# Changes to a minibinder against a Gigaspora margarita HCP-like protein

The target was an HCP-like protein from Gigaspora margarita.

Target sequence: MSSDKELCILGWKYQFGIDVEKDLEKAFDFYKQAADLGDAEGMFQIAEFYHLGIHVKKDRNKAFECFQKSASTGFEMGIS

Starting minibinder: QSLMQRVSRRVLREIVRNLQRAGSDQEASAEAMKRGFDLVRRLGFSEYDAMYAVARTHVRVRAAGGSSSEEEADRIVAALLAQ

This is the structural model for those sequences.
């Protein structure tokens, strides 16, 4: 399993407290690291944090940009 | 075939219903997600695919609000399968 996917799983576990104590700051950091490595799901989850104001101040424009990057990255990696 | 189609309607519905029953209770939701993750893993899916299936299902359950009706569950599952 690639390191970006492992980081995404860690983000999810900390976001929801799955087998670990819930920690939104760690969750955001793990998702950000996955996104920086090009993981579309990491980008999607960062966008959700901005969309809903989870751990960060709600920011629709930033959420939209992150959702678009996620979709573009997923298309490139999943289709090409 | 999408990941959600490969996971199947029956399995997705079980995940949806468990998340609906957990509602907004953090501990109950974490347990429902862990159960869903383990279920998908037992079907032979990778750890990443199991996480993805549960996480995206939870997003849709949350977006549907507090409804726990079987009709809402069927709508959520249909949306997951259409992706």
């Amino acid at each position: 399993m690639s390191s970006d996917k492992e980081l995404c799983i860690l983000g999810w576990k900390y976001q929801f407290g799955i087998d670990v104590e819930k920690d939104l700051e760690k969750a955001f950091d793990f998702y950000k690291q996955a996104a920086d490595l090009g993981d579309a799901e990491g980008m999607f989850q960062i966008a959700e944090f901005y969309h809903l104001g989870i751990h960060v101040k709600k920011d629709r424009n930033k959420a939209f940009e992150c959702f678009q990057k996620s979709a573009s990255t997923g298309f490139e990696m999943g289709i090409s | 075939q999408s990941l959600m189609q490969r996971v199947s309607r029956r399995v997705l519905r079980e995940i949806v219903r468990n998340l609906q029953r957990a509602g907004s209770d953090q501990e109950a939701s974490a347990e429902a997600m862990k159960r869903g993750f383990d279920l998908v893993r037992r079907l032979g899916f990778s750890e990443y695919d199991a996480m993805y299936a549960v996480a995206r299902t939870h997003v849709r359950v949350r977006a549907a609000g507090g409804s726990s009706s079987e009709e809402e569950a069927d709508r959520i599952v249909a949306a997951l399968l259409a992706q």

All structures and effects on binding described here were computed rather than measured, and may be mistaken.

## Trial 1: R56F + R62K

R56F + R62K ranked far worse than the starting design, which remained the parent. On binder helix 4, R56 had formed a salt bridge with target E41 and packed against F44, while R62 had paired with target E48 and rested on L52. Neither replacement kept a steady contact. Phenylalanine cannot form a salt bridge, and lysine, though still positive, may have lacked the reach of arginine.

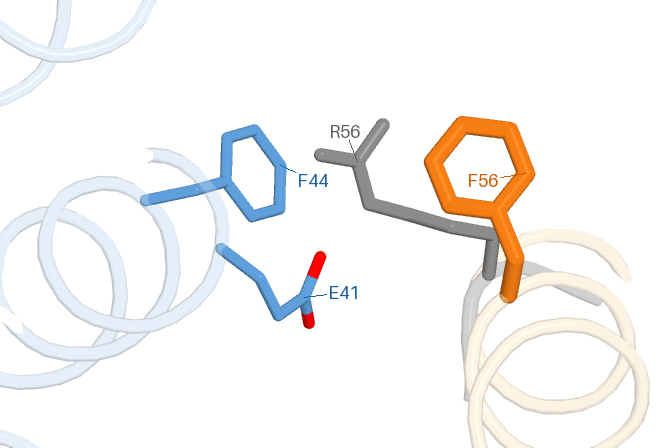
R56F near target E41 and F44, with the old side chain in gray, the new one in orange and the target's residues in blue. In every panel, a dashed line is a polar contact in that particular model; the description keeps to bonds found in a majority of the models.

## Trial 2: Q26Y + H58W

Q26Y + H58W was strongly disfavored by the calculation. In the parent, Q26 on helix 3 hydrogen-bonded to target K22, and H58 on helix 4 lay against target F16. The larger aromatic rings may have been hard to accommodate, but the variant could not be placed reliably, leaving the cause uncertain.

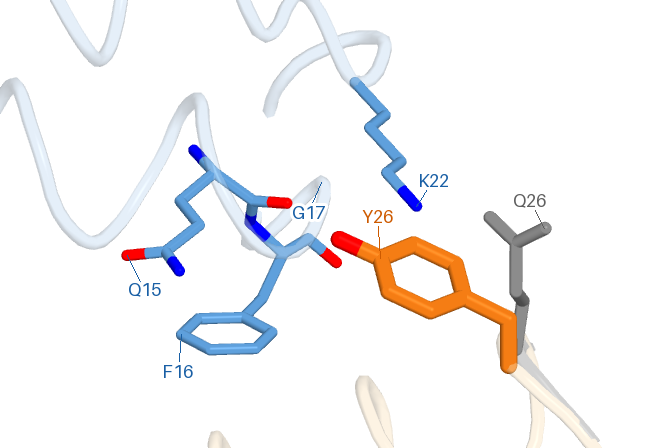
Q26Y, with the variant laid onto the parent's pose, beside target Q15, F16, G17 and K22.

## Trial 3: E47H + R62Y

E47H + R62Y was predicted to destabilize the complex severely. E47, on helix 4, had packed against target I9 and formed a salt bridge with K13. Replacing it together with R62 removed charges complementary to target K13 and E48, a plausible cost, although no dependable pose emerged to confirm this.

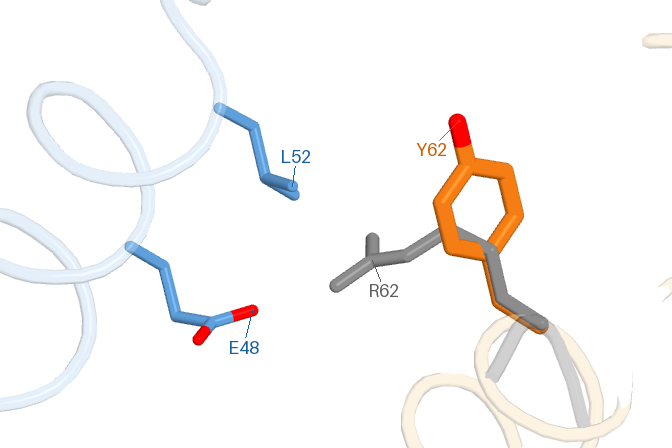
R62Y, with the variant superimposed on the parent's pose, near target E48 and L52.

## Trial 4: Q26E + R62S

Q26E + R62S ranked better and became the parent. Glutamate is about the size of glutamine, and its negative charge turned the hydrogen bond with target K22 into a salt bridge. S62 gave up the contacts with target E48 and L52 and made no lasting ones of its own. The new charge pair was the likelier source of the gain, though it was not tested alone.

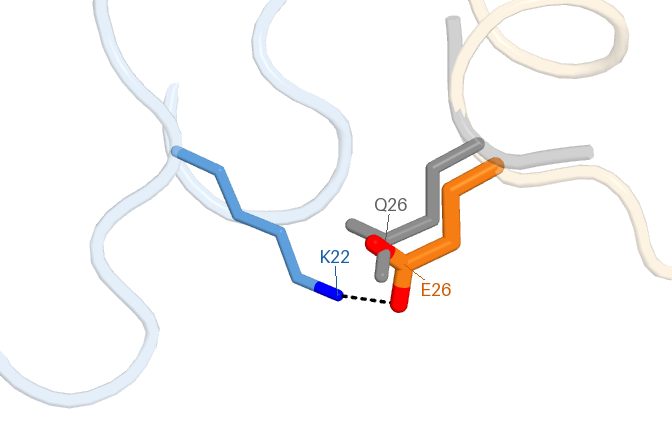
Q26E beside target K22.

## Trial 5: A30Y + Y52H

A30Y + Y52H was far inferior by the score. A30, on helix 3, had only grazed target F16, G17 and I18, and the much larger tyrosine merely brushed F16 and G17. On helix 4, Y52 had packed against target E41, which the smaller histidine scarcely reached. The pair thus added bulk without useful packing and loosened an existing contact.

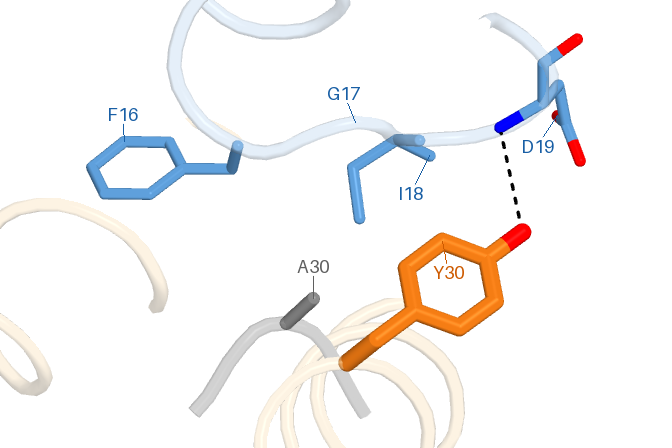
A30Y near target F16, G17, I18 and D19.

## Trial 6: Y52R + S62R

Y52R + S62R was predicted to be advantageous, and both changes were carried forward. R52 packed against target E41 as tyrosine had, but brought a positive charge near that acid. The restored R62 made no steady contact in this model. Better electrostatic agreement with target E41 and E48 may have helped, but the contacts alone did not explain the gain.

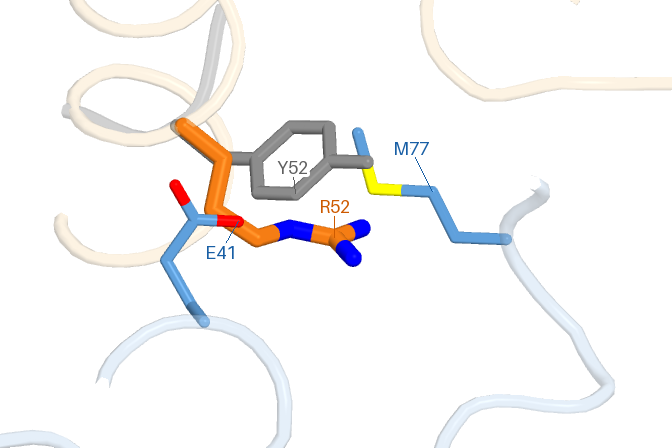
Y52R with target E41 and M77.

## Trial 7: R52Q + R62Y

R52Q + R62Y ranked worse than the new parent. Q52 hydrogen-bonded to target E41, where arginine had packed, and Y62 gained packing against target L52. These reasonable contacts apparently did not compensate for removing positive charge from a helix facing acidic target residues.

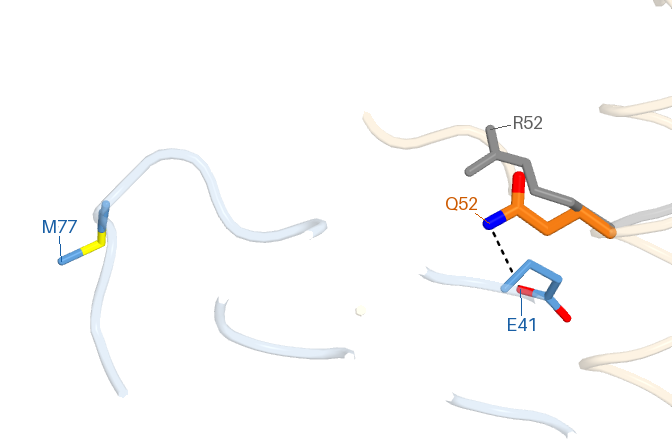
R52Q with target E41 and M77.

## Trial 8: A30N + V54N

A30N + V54N was predicted to be highly damaging. N30 packed against target F16 more closely than alanine had, but on helix 4 the contact of V54 with target W12 dwindled to a light touch. A polar amide is a poor substitute for valine against an indole ring. Binder K34 gained target I18, while binder E47 lost target M1 and binder H58 lost target F16.

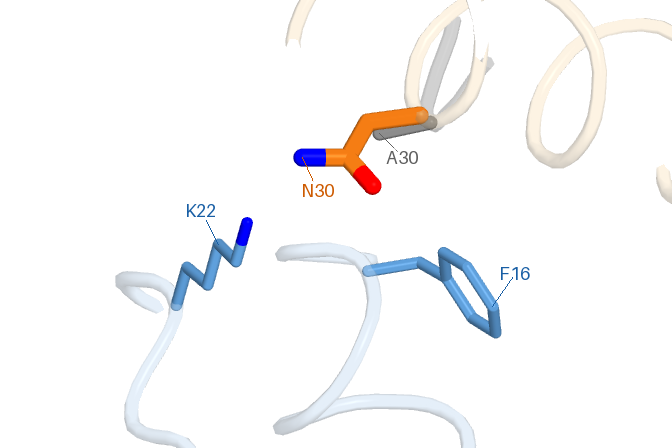
A30N near target F16 and K22, with the parent laid onto the new pose.

## Trial 9: K34R + Y48R

K34R + Y48R ranked far worse. Y48, on helix 4, had packed against target K5, C8, I9, D39 and E41 and hydrogen-bonded to D39. Arginine formed a salt bridge with E41, but lost most of that packing and brought a like charge close to K5. On helix 3, R34 exchanged the salt bridge with target D19 for packing on I18. The pose shifted, and binder E47 and M51 both left target I9, suggesting that the tyrosine had helped seat the helix.

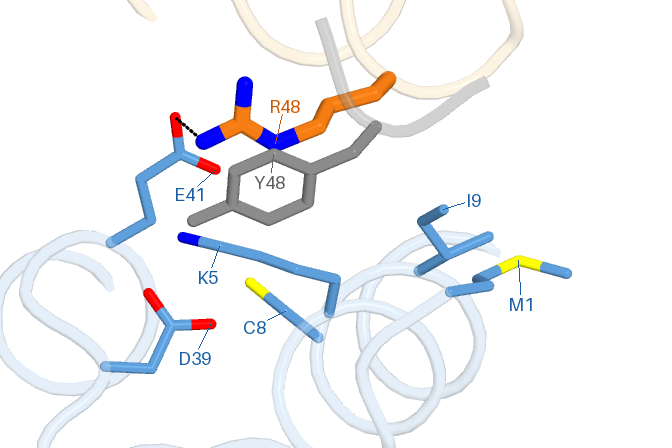
Y48R among target M1, K5, C8, I9, D39 and E41.

## Trial 10: A30H + R60W

The calculation strongly disfavored A30H + R60W. H30 packed against target F16 and K22 and hydrogen-bonded to K22, while position 60 on helix 4 had no steady target contact before or after. Binder K34 and A55 gained target I18 and W12 respectively, but binder E47 lost target M1 and binder M51 lost target I9. These mixed effects did not account for so large a decline.

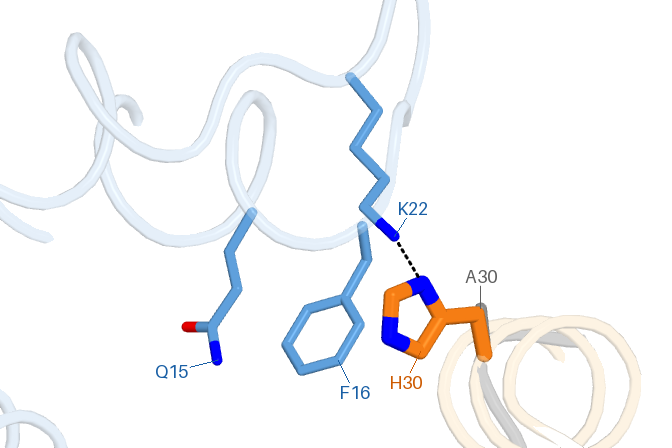
A30H near target Q15, F16 and K22, with the parent superimposed on the new pose.

## Trial 11: E26D + R56K

E26D + R56K was inferior by the score, despite conserving charge. D26 kept the salt bridge with target K22, and K56 kept that with target E41, but the packing of R56 against target F44 disappeared. The flat guanidinium group may have offered that ring a surface that lysine could not, although the shorter aspartate could also have contributed.

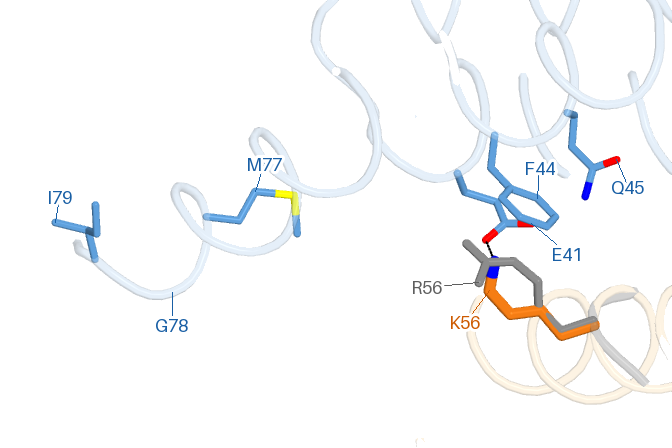
R56K among target E41, F44, Q45, M77, G78 and I79.

## Trial 12: A30M + R62A

A30M + R62A was predicted to destabilize the complex greatly. M30 packed against target F16 and K22, and A62 only skimmed target L52, where arginine had held no steady contact. Elsewhere, binder K34 lost its salt bridge with target D19, binder Y48 its hydrogen bond to target D39, and binder E47 its packing on target M1. The local gain seemed to be outweighed by these wider losses.

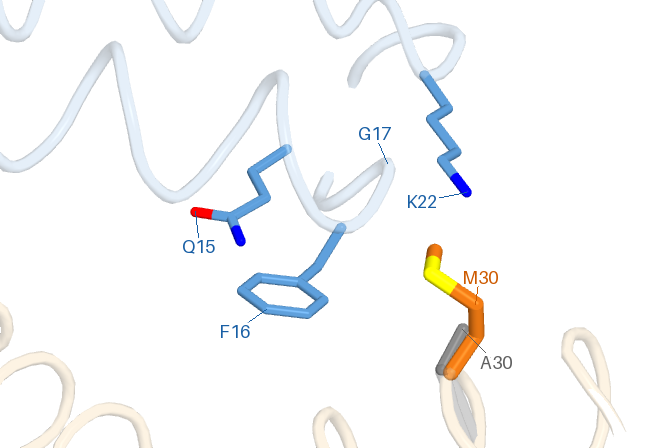
A30M near target Q15, F16, G17 and K22, with the parent laid onto the new pose.

## Trial 13: R52H + V54T

R52H + V54T ranked worse. H52 hydrogen-bonded to target E41, and T54, similar in shape to valine, still packed against target W12. Binder A30, F37 and A55 gained packing, but the salt bridges from binder E26 and K34 to target K22 and D19 were lost, as was the contact of binder E47 with target M1. Weaker charge pairing, including the removal of arginine beside E41, was a possible explanation.

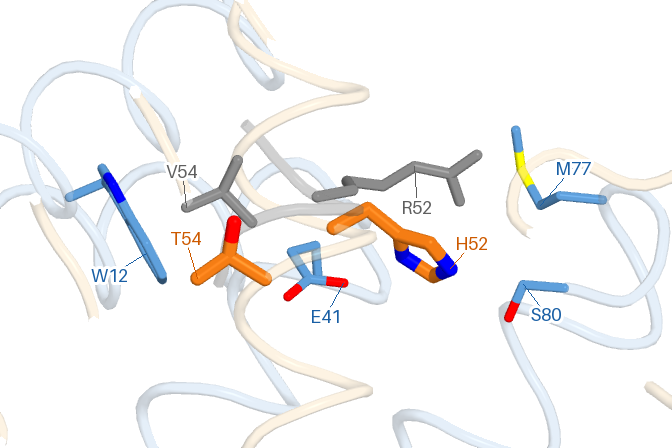
R52H + V54T with target W12, E41, M77 and S80.

## Trial 14: E47N + H58V

E47N + H58V was predicted to be severely damaging. The binder adopted a different pose, with N47 glancing off target F64 and V58 packed against target A71. Losing the contacts of E47 with target M1, I9 and K13, together with that of H58 with target F16, may have left too little to specify the original orientation.

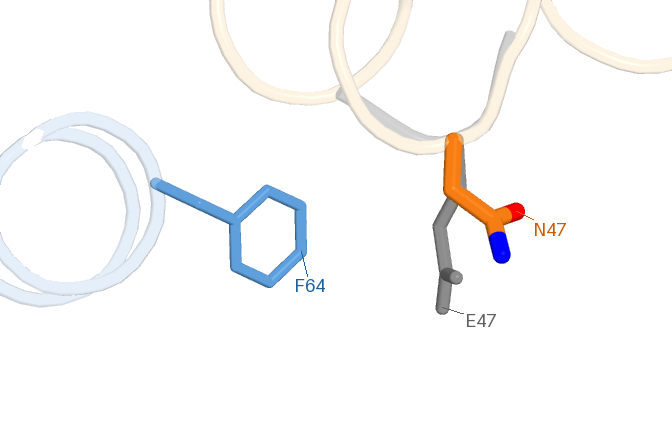
E47N near target F64, with the parent superimposed on the new pose.

## Trial 15: L43Q + A55T

L43Q + A55T was predicted to stabilize the complex and became the parent. Position 43 on helix 3 made no steady target contact in either form. On helix 4, A55 had lain in loose contact with target W12, E41 and Q45. Threonine, offering both a hydroxyl and a methyl group, hydrogen-bonded to W12 and Q45 and packed against F44, making it the more probable contributor.

The pose shifted, bringing binder K34 and F37 onto target I18 and binder R56 onto target F75. In exchange, binder K34, E47 and Y48 lost their respective contacts with target D19, M1 and C8.

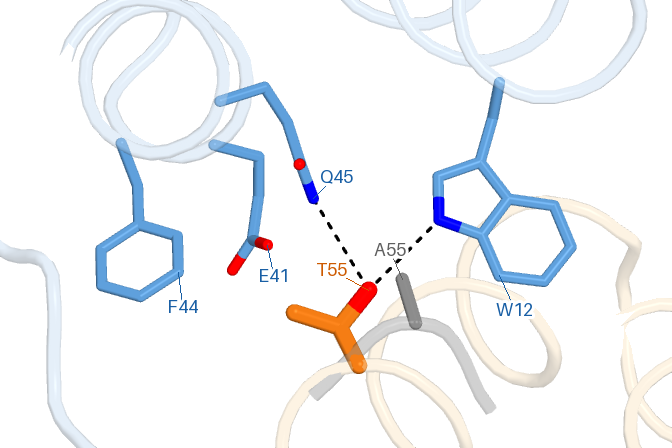
A55T among target W12, E41, F44 and Q45.

## Trial 16: E47S + R62N

E47S + R62N ranked far worse than this parent, in which R62 again formed a salt bridge with target E48. N62 lost that pairing, while the short, neutral S47 lost target K13 and hardly reached I9. The pose moved, and although binder Y48 regained target C8, binder F37, T55 and R56 lost target I18, Q45 and F75 respectively. The charge pairs had probably helped hold helix 4 in register.

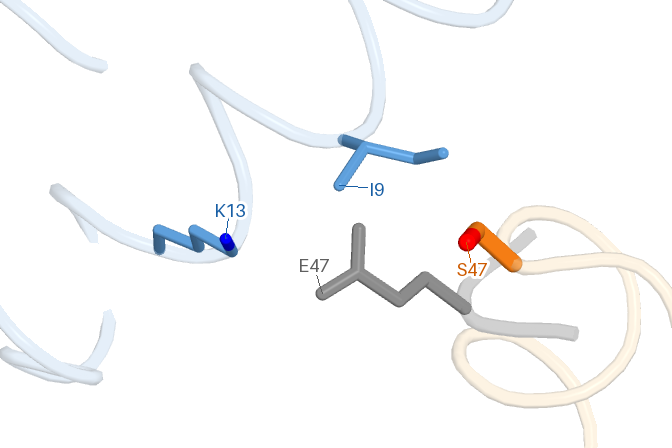
E47S beside target I9 and K13.

## Trial 17: A30M + R56L

A30M + R56L was disfavored by the calculation. M30 again packed against target F16 and K22, which alanine had only grazed. L56 preserved the packing on target F75 and M77, but could not reproduce arginine's salt bridge with target E41 or its hydrogen bonds to the backbone of E76 and M77. Hydrophobic contact alone appeared insufficient here.

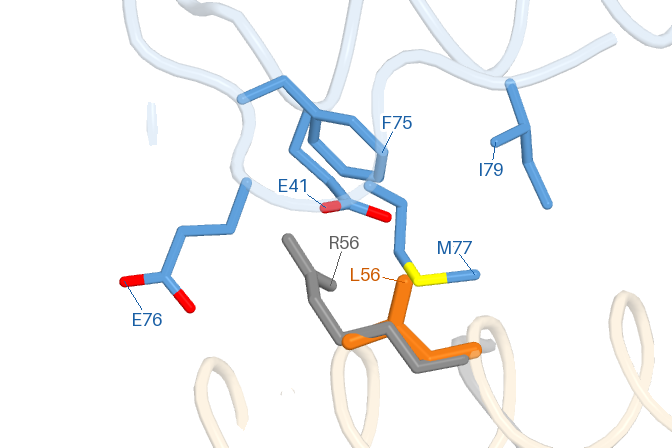
R56L with target E41, F75, E76, M77 and I79.

## Trial 18: R52L + V54W

R52L + V54W was far inferior by the score. L52 still packed against target E41 but lacked the salt bridge that R52 made in this parent. W54 lay against target F16 instead of W12, perhaps being too large for the space valine had filled. Binder M33, Y48 and M51 gained packing on target I18, C8 and I9 respectively, but binder Y48 and M51 left target E41, and binder F37 left target I18.

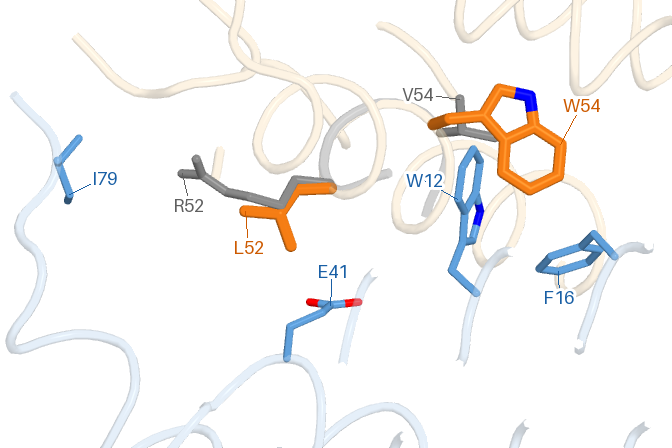
R52L + V54W with target W12, F16, E41 and I79.

## The final design

The best design came from trial 15. It carried Q26E + L43Q + Y52R + A55T, with R62 restored, ranked far better than the start and had a confidently predicted interface.

Final sequence: QSLMQRVSRRVLREIVRNLQRAGSDEEASAEAMKRGFDLVRRQGFSEYDAMRAVTRTHVRVRAAGGSSSEEEADRIVAALLAQ

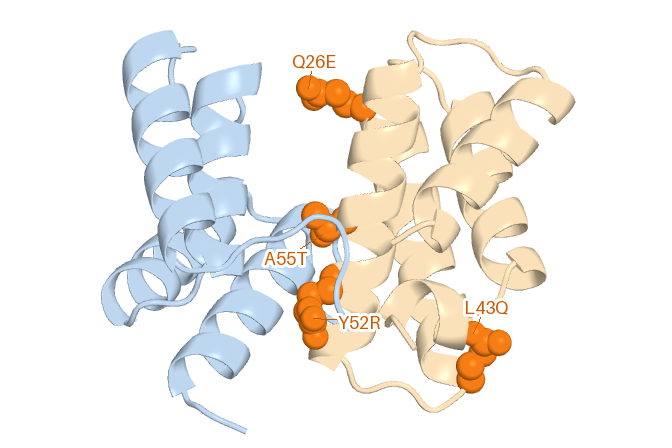
The final complex, with the target in pale blue, the binder in pale orange and side chains that differ from the start as orange spheres.

## What the predictions favored for this target

The modelled interface centered on binder helix 4, supported by helix 3. Because changes came in pairs, individual preferences remained inferences. Target W12 was covered by binder M33, F37, M51 and V54, with the compact, nonpolar valine favored at 54. Binder Y48 supplied a ring against target K5 and I9 and a hydroxyl for D39. Position 55 suited a small hydrogen-bonding side chain, threonine, between target W12, F44 and Q45. Binder V59 packed against target F44 and M77, while binder L3 and Q83 met target I79 and G78.

Around this packing, the predictions favored complementary charge: glutamate at binder 47 for target K13, and arginines at binder 52 and 56 for target E41, with R56 also bonding to the target backbone. Arginine at 62 suited target E48, although one improved design lacked it. Glutamate at 26 accompanied a gain, but its bridge to target K22 was not among the final contacts.

The predictions argued against replacing E47 or R56, enlarging A30, putting a polar or bulky residue at 54, or placing positive charge at binder 48 beside target K5. New local contacts generally did not compensate for disturbing the established packing and charge pairs.